The target is a response regulator from Cyanophyceae, and the sequence shown may be only one of its domains.

Target sequence: MVTPPTLQGLRVLVVDDDHDSCELMSLVLESHAAEVKTAFSVRHALEVMKQFKPDVLVSDIAMPGEDGYSLIGKVRTLRRKSIPAVAVTAVMEEGGSRDALIAGFDRCLAKPLDLDDFVAVISNLVEYHSNSN

Starting design, a nanobody: QVQLVETGGGSVQAGDSLTLSCAASERISNFYYMGWYRQVPGKEREPVAALIIRSDTANYADSVEGRFTISRDNAKNTMYLRMSSLKPEDTAVYYCAAIYQRSKYSKRPYWGQGTQVTVSS

The predicted pose of the binder on its target:
Amino acid sequence: MVTPPTLQGLRVLVVDDDHDSCELMSLVLESHAAEVKTAFSVRHALEVMKQFKPDVLVSDIAMPGEDGYSLIGKVRTLRRKSIPAVAVTAVMEEGGSRDALIAGFDRCLAKPLDLDDFVAVISNLVEYHSNSN
Amino acid sequence: QVQLVETGGGSVQAGDSLTLSCAASERISNFYYMGWYRQVPGKEREPVAALIIRSDTANYADSVEGRFTISRDNAKNTMYLRMSSLKPEDTAVYYCAAIYQRSKYSKRPYWGQGTQVTVSS
């Protein structure tokens, strides 16, 4: 029996205004067989979502202009399907993780990322949402 | 900072084989990931093959599955891509990439300079 890659068949949208962060996350997720698209702003992310139809959203919170809270708010107003969403942020003030969850993210991870944890969180969220939806 | 140097590119005919090498300036065990990407001018860089170092797990793009094999020689700090049954659509610049095991030391992937592979019909 061949053990499949952890993220095979998964479409992930990564949103971060920092191009290095997008590249890092993309390579990590792609190395686990995910299909990844990146966006550097909320507007770009919403455009990508129309065509790509991601299974998972990964977004930085602190972005210039519209931030990750604005993005998740817009995503959560979409009818029919609630995709799992992970916030990734360098800003981890007391209560910051709770604020991300209230805004509509399913998990919040601190930068710099623990790469094994990053992959595991995404894998677990997809498994959980498949079973619960 | 790790330095990655690709070698082994060249011009070949459809159906031929080539092996690319990526020599790293430090131990492969320092990385979370090593792998290969390729880029055709005017197109985005695309993944080809990936090696997750801790689990020794290899993953391949659908377009190369069954034809390409990623491997490593830890003693030489070198990763390889054996490419067989080459097709004209495999023509690209091939880049090796690495990500450090610890995310706080790796804020970005590290890339080699690229090596050209040209496959004539």

Every structure and every binding outcome described here was computed, not measured in a laboratory.

The first round tested I99R, with residue numbers counted straight along each chain as shown. I99 sat in the binder's CDR3, where its greasy side chain rested against the target's L24 and L27. Benchmarked against the running best, which at this point was the starting design, the I99R variant was predicted to rank far lower for binding. The model did not settle on a trustworthy placement for the variant, so no new contacts could be read. A likely reason is that arginine brought a positive charge to a spot lined by two leucines, which offer it nothing to pair with. The starting design remained the running best.

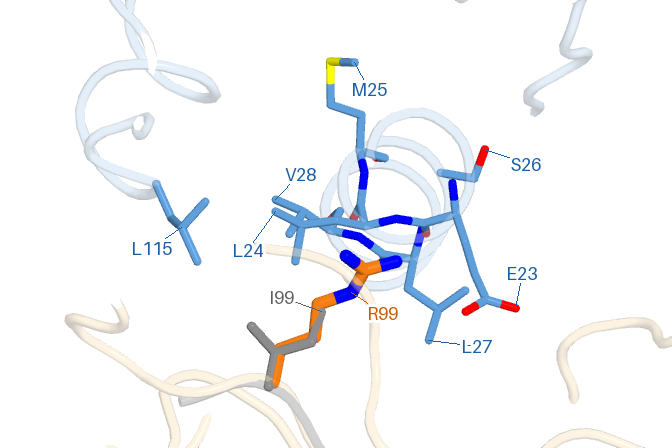
Close-up of I99R, with the variant laid onto the earlier design's pose, the old side chain in gray, the new one in orange and target residues including L24, L27 and V28 in blue. These views use one predicted model apiece and draw its polar contacts as dashes; the text counts only contacts that most of the models share.

The next round stayed in CDR3 with S106D. S106 was a small polar residue that only grazed the target's L24. If the binder is given S106D, it will likely bind the target much worse, according to the prediction. Again the modelled complex was too uncertain for its contacts to be interpreted. The mutation added a negative charge close to a leucine, on a target helix that also carries the acidic residues D20 and E23, so poor burial and repulsion are both plausible causes. The running best was unchanged.

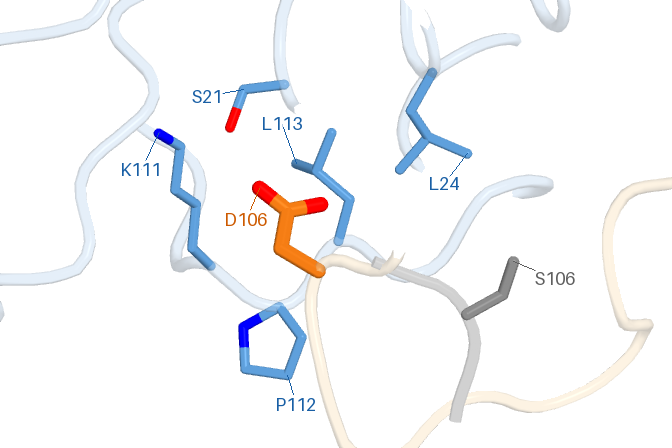
Close-up of S106D, with the variant laid onto the earlier design's pose and target residues including S21, L24 and L113 drawn.

Attention then moved to CDR2 and the mutation I52L. I52 rested against the target's S31 and H32. If this binder is edited by I52L, it is predicted to bind the target more strongly, by a clear margin. L52 touched P4 and H32 in the model, while the binder's P47, a framework residue, lost its contact with the target's E30. Leucine and isoleucine are equally greasy but differently branched, so the likely benefit was a better fit of shape, with the side chain now meeting P4. I52L was carried forward, and the running best now had L52.

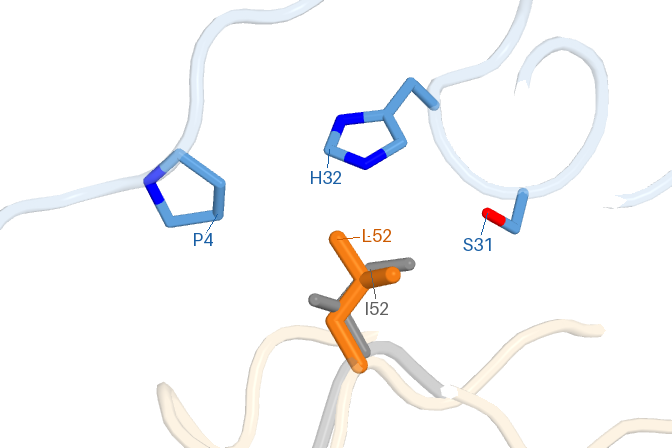
Close-up of I52L, with the target's P4, S31 and H32 drawn.

S55N came next, also in CDR2. S55 lay against the target's P4. Benchmarked against the running best, the S55N variant was predicted to rank lower for binding. N55 still touched P4, but the salt bridge between the binder's R45, in the framework, and the target's E23 disappeared from the model. Asparagine is larger than serine, and the extra bulk may have shifted the binder slightly, though the contacts alone cannot prove it. S55 was kept.

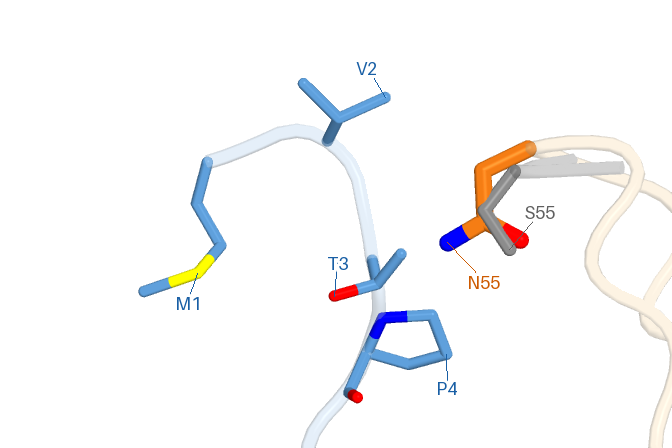
Close-up of S55N, with the target's M1, V2, T3 and P4 drawn.

The following round returned to CDR3 with P109T. P109 made broad contact with the target's E23, L24 and L27. If the binder is given P109T, it will likely bind the target far worse, as modelled. The prediction gave no dependable arrangement for the variant, so the fate of those three contacts is unknown. Threonine carries a polar hydroxyl group, which probably suits the two leucines less well than proline's nonpolar ring. The running best kept P109.

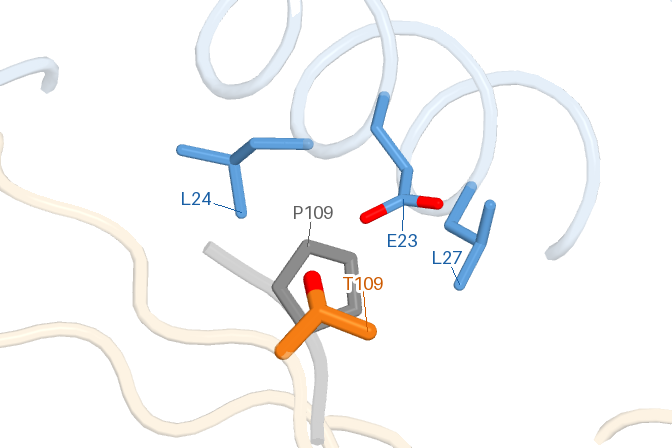
Close-up of P109T, with the variant laid onto the earlier design's pose and the target's E23, L24 and L27 drawn.

K107N tested another CDR3 position. K107 had only light contact with the target's D20, S21 and L24. If this binder is edited by K107N, it is predicted to bind the target about as strongly. N107 was similarly peripheral, brushing D20 and L24. The mutation removed a positive charge near an acidic residue, yet the contact was so slight that its loss probably mattered little. With no gain to bank, the running best stayed as it was.

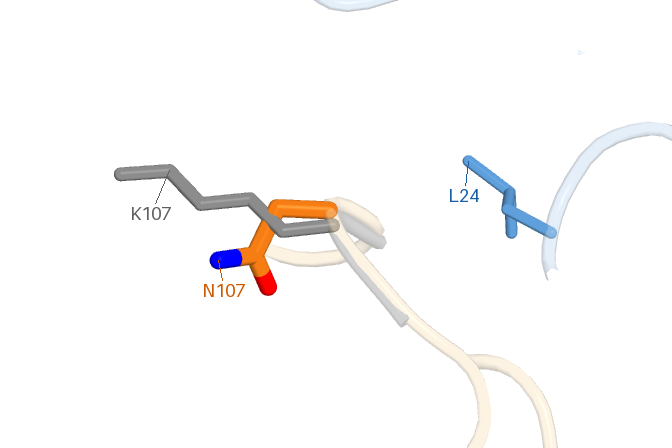
Close-up of K107N, with the target's L24 drawn.

Then came N59S, at the far end of CDR2. The side chain of N59 formed a hydrogen bond to the backbone of the target's S31. Benchmarked against the running best, the N59S variant was predicted to rank far lower for binding. Surprisingly, S59 kept a hydrogen bond to the same backbone, so the listed contacts do not explain the size of the drop. Serine is shorter than asparagine and may fill the space less well, but that is only a guess. N59 was retained.

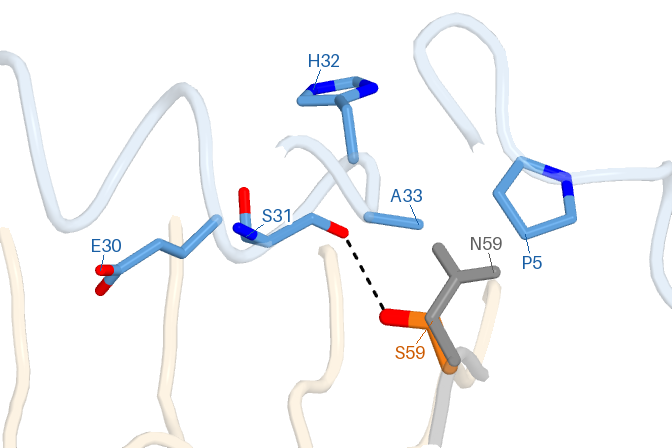
Close-up of N59S, with the target's P5, E30, S31, H32 and A33 drawn.

The next mutation, Y33M, was in CDR1. Y33 placed its aromatic ring against the target's S31. If the binder is given Y33M, it will likely bind the target better, and the predicted improvement was a clear one. M33 still rested against S31. Around it, the binder's P47 regained contact with E30 and N59 reached A33, while Y37, in the framework, gave up both its hydrogen bond and its packing with E30. Methionine is slimmer and more flexible than tyrosine, which may have let the neighbors resettle, but with contacts both gained and lost the cause remains uncertain. Y33M was carried forward, so the running best now combined L52 with M33.

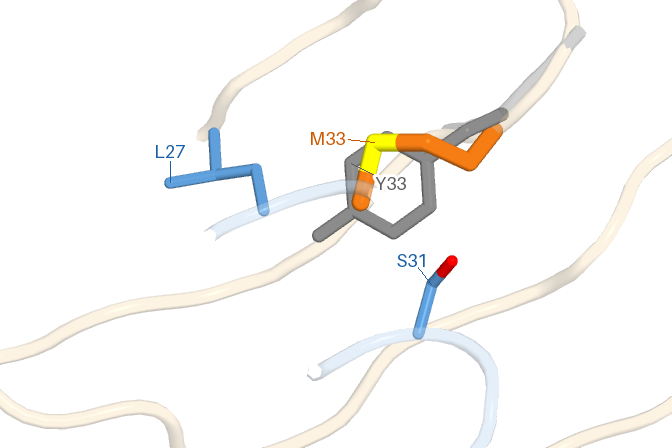
Close-up of Y33M, with the target's L27 and S31 drawn.

Position 52 was then revisited with L52N. In the updated running best, L52 touched the target's P4, S31 and H32. If this binder is edited by L52N, it is predicted to bind the target less strongly. N52 kept only a faint contact with H32. Asparagine is polar, and it probably could not replace the nonpolar surface that leucine had offered to P4. L52 stayed.

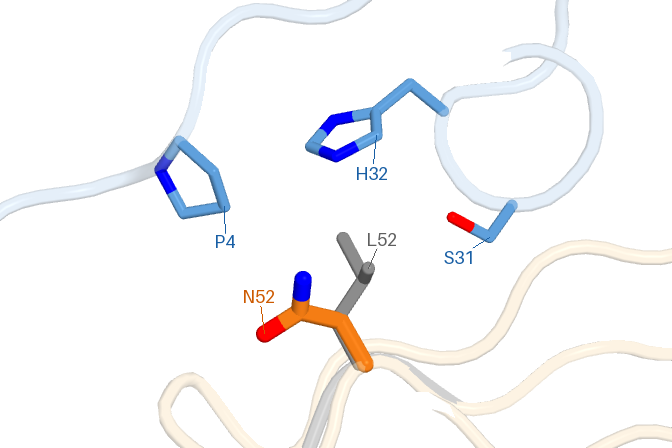
Close-up of L52N, with the target's P4, S31 and H32 drawn.

S55G revisited the position where asparagine had been tried. S55 still lay against the target's P4. Benchmarked against the running best, the S55G variant was predicted to rank about equally for binding. G55 made only light contact with M1, V2 and P4. Removing the small side chain seems to have cost little, which suggests that the serine itself contributed modestly. The running best kept S55.

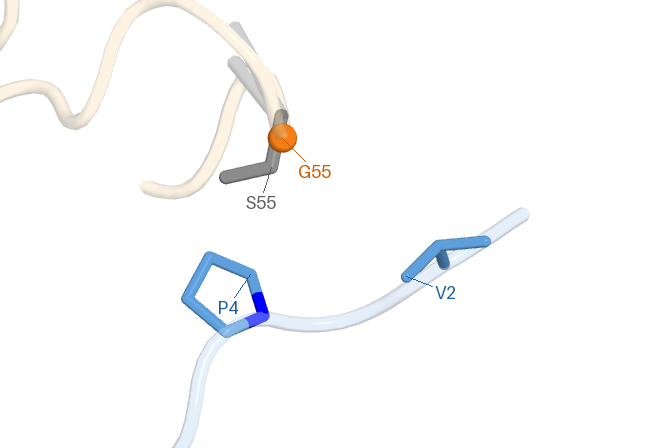
Close-up of S55G, with the target's V2 and P4 drawn.

A97G trimmed a residue at the start of CDR3. A97 had no more than a slight contact with the target's L27. If the binder is given A97G, it will likely bind the target no differently, within what the prediction can resolve. G97 had no lasting contact with the target. Since alanine's single methyl group was hardly engaged to begin with, there was probably little to lose. A97 remained in place.

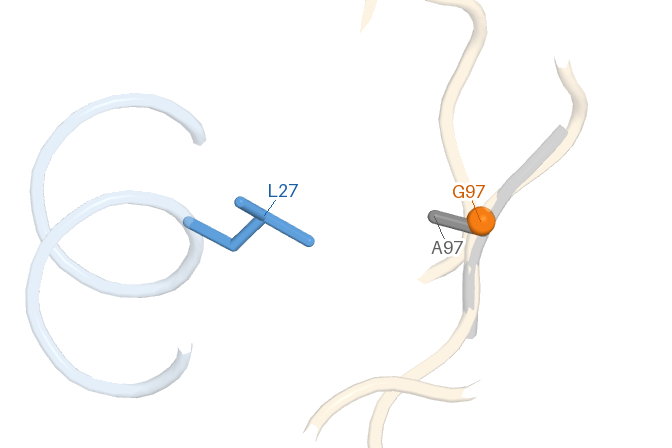
Close-up of A97G, with the target's L27 drawn.

L52P put a different nonpolar residue at position 52. As before, L52 touched the target's P4, S31 and H32. If this binder is edited by L52P, it is predicted to bind the target less strongly. P52 kept S31 and H32 but lost P4. Proline is nonpolar but more compact than leucine, so it probably did not extend far enough to cover the same surface. The running best still carried L52.

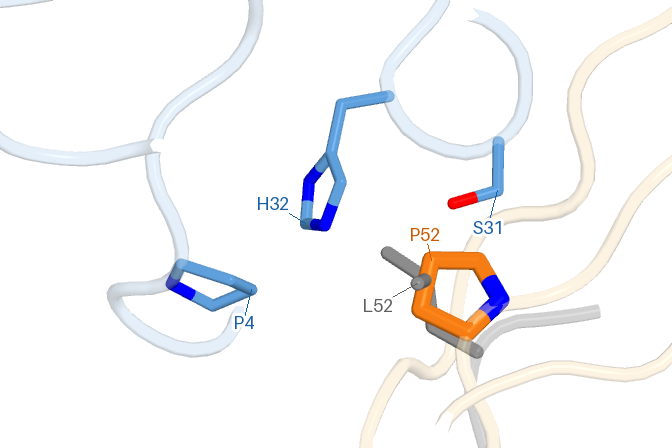
Close-up of L52P, with the target's P4, S31 and H32 drawn.

P109F returned to the CDR3 proline, which was still resting against the target's E23, L24 and L27. Benchmarked against the running best, the P109F variant was predicted to rank about equally for binding. F109 covered those three residues and D20 as well. Elsewhere the binder's Y37 recovered its contacts with E30 and I99 reached V28, but S103 lost its hydrogen bond to the backbone of L113 and R108 lost D20. The large aromatic ring added contact of its own, and the losses nearby may have canceled the benefit. P109 was kept.

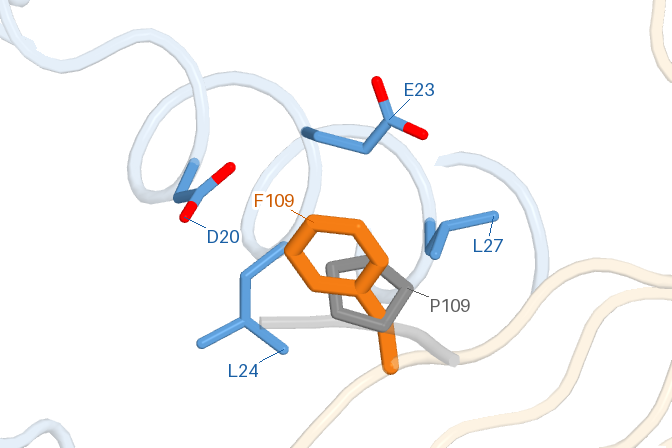
Close-up of P109F, with the target's D20, E23, L24 and L27 drawn.

T57Q lengthened a polar side chain in CDR2. T57 rested against the target's P4. If the binder is given T57Q, it will likely bind the target no differently, by the model's estimate. Q57 kept the contact with P4. Both residues are polar and uncharged, and either one can apparently lie along the proline. The running best did not change.

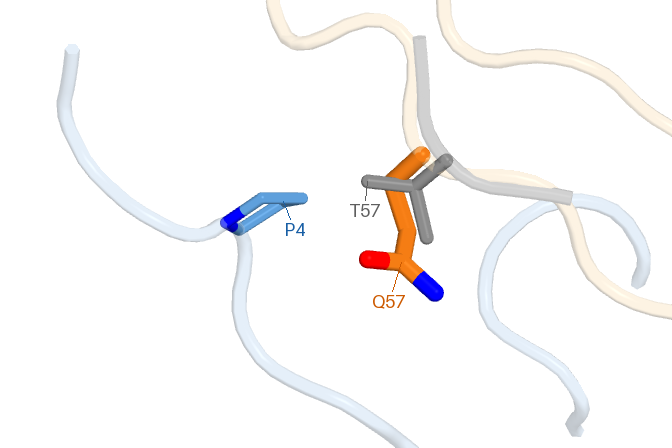
Close-up of T57Q, with the target's P4 drawn.

L52F tried an aromatic residue at position 52, where L52 touched the target's P4, S31 and H32. If this binder is edited by L52F, it is predicted to bind the target less strongly. F52 kept all three contacts, but the binder's S55 lost P4 and N59 lost A33. Phenylalanine is bulkier than leucine, and it may have crowded its CDR2 neighbors away from the target. L52 held its place.

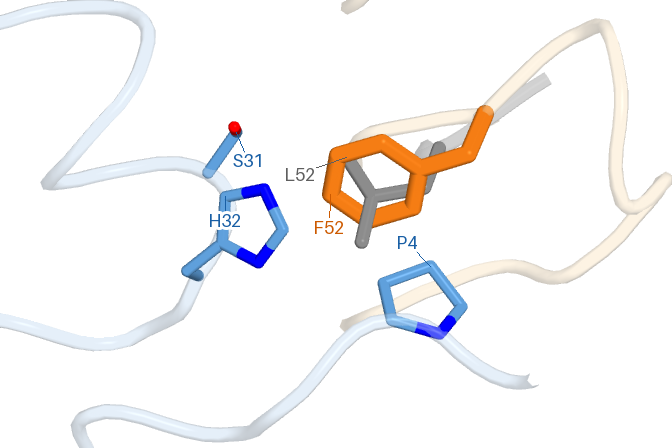
Close-up of L52F, with the target's P4, S31 and H32 drawn.

R108K swapped one positively charged CDR3 residue for another. R108 lay against the target's acidic D20. Benchmarked against the running best, the R108K variant was predicted to rank about equally for binding. K108 maintained the contact with D20. Keeping the positive charge beside an acidic residue is the simplest explanation for the similar result. R108 was retained.

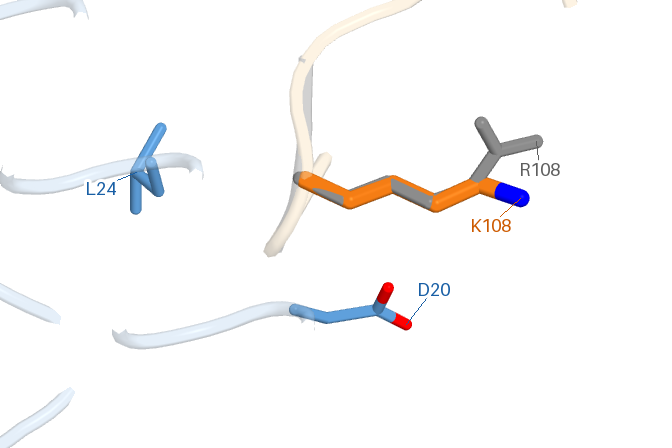
Close-up of R108K, with the target's D20 and L24 drawn.

The overall best was therefore the starting design with two mutations, I52L and Y33M. It was predicted to bind far better than the start, and its modelled interface was a confident one.

Final design: QVQLVETGGGSVQAGDSLTLSCAASERISNFYMMGWYRQVPGKEREPVAALLIRSDTANYADSVEGRFTISRDNAKNTMYLRMSSLKPEDTAVYYCAAIYQRSKYSKRPYWGQGTQVTVSS

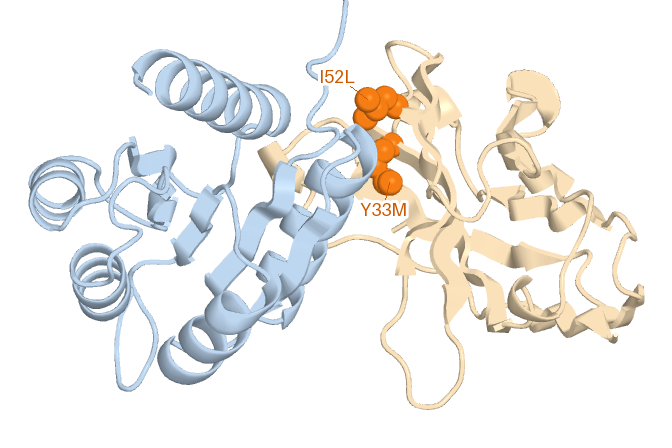
The whole final complex, with the target in pale blue, the binder in pale orange and the side chains that differ from the start shown as orange spheres.

Taken together, the predictions favor a binder that meets this target with a nonpolar CDR3 patch, a closely fitted CDR2 and a few well-placed polar contacts. In CDR3, positions 99 and 109 face the target's L24 and L27. Position 109 accepted proline or phenylalanine but not threonine, so it seems to want nonpolar surface. At 99, isoleucine was far better than arginine, the only alternative tried. Position 106 should not carry a negative charge, while 108 worked equally well with either positively charged residue beside D20.

In CDR2, position 52 wants leucine: isoleucine, asparagine, proline and phenylalanine all ranked below it, so both greasiness and shape appear to count. Position 55 favors something small, since serine and glycine ranked alike and asparagine ranked lower. Asparagine should be kept at 59, even though the contacts do not show why serine fell so far behind. In CDR1, methionine was preferred to tyrosine at 33, a single comparison with an uncertain cause.

Positions 57, 97 and 107 tolerated the one change tried at each, so they look like poor places to seek large gains. Other contacts in the final model were never tested by mutation: Y32 with V28, H32 and L115, R54 with D116, S103 with the backbone of L113, and W111 with E23 and L27. They are sensible features to preserve, but their importance is inferred from the modelled structure alone. What the predictions most clearly advise against is placing a charge or extra polarity against the leucines, or forcing bulk into the tightly packed CDR2.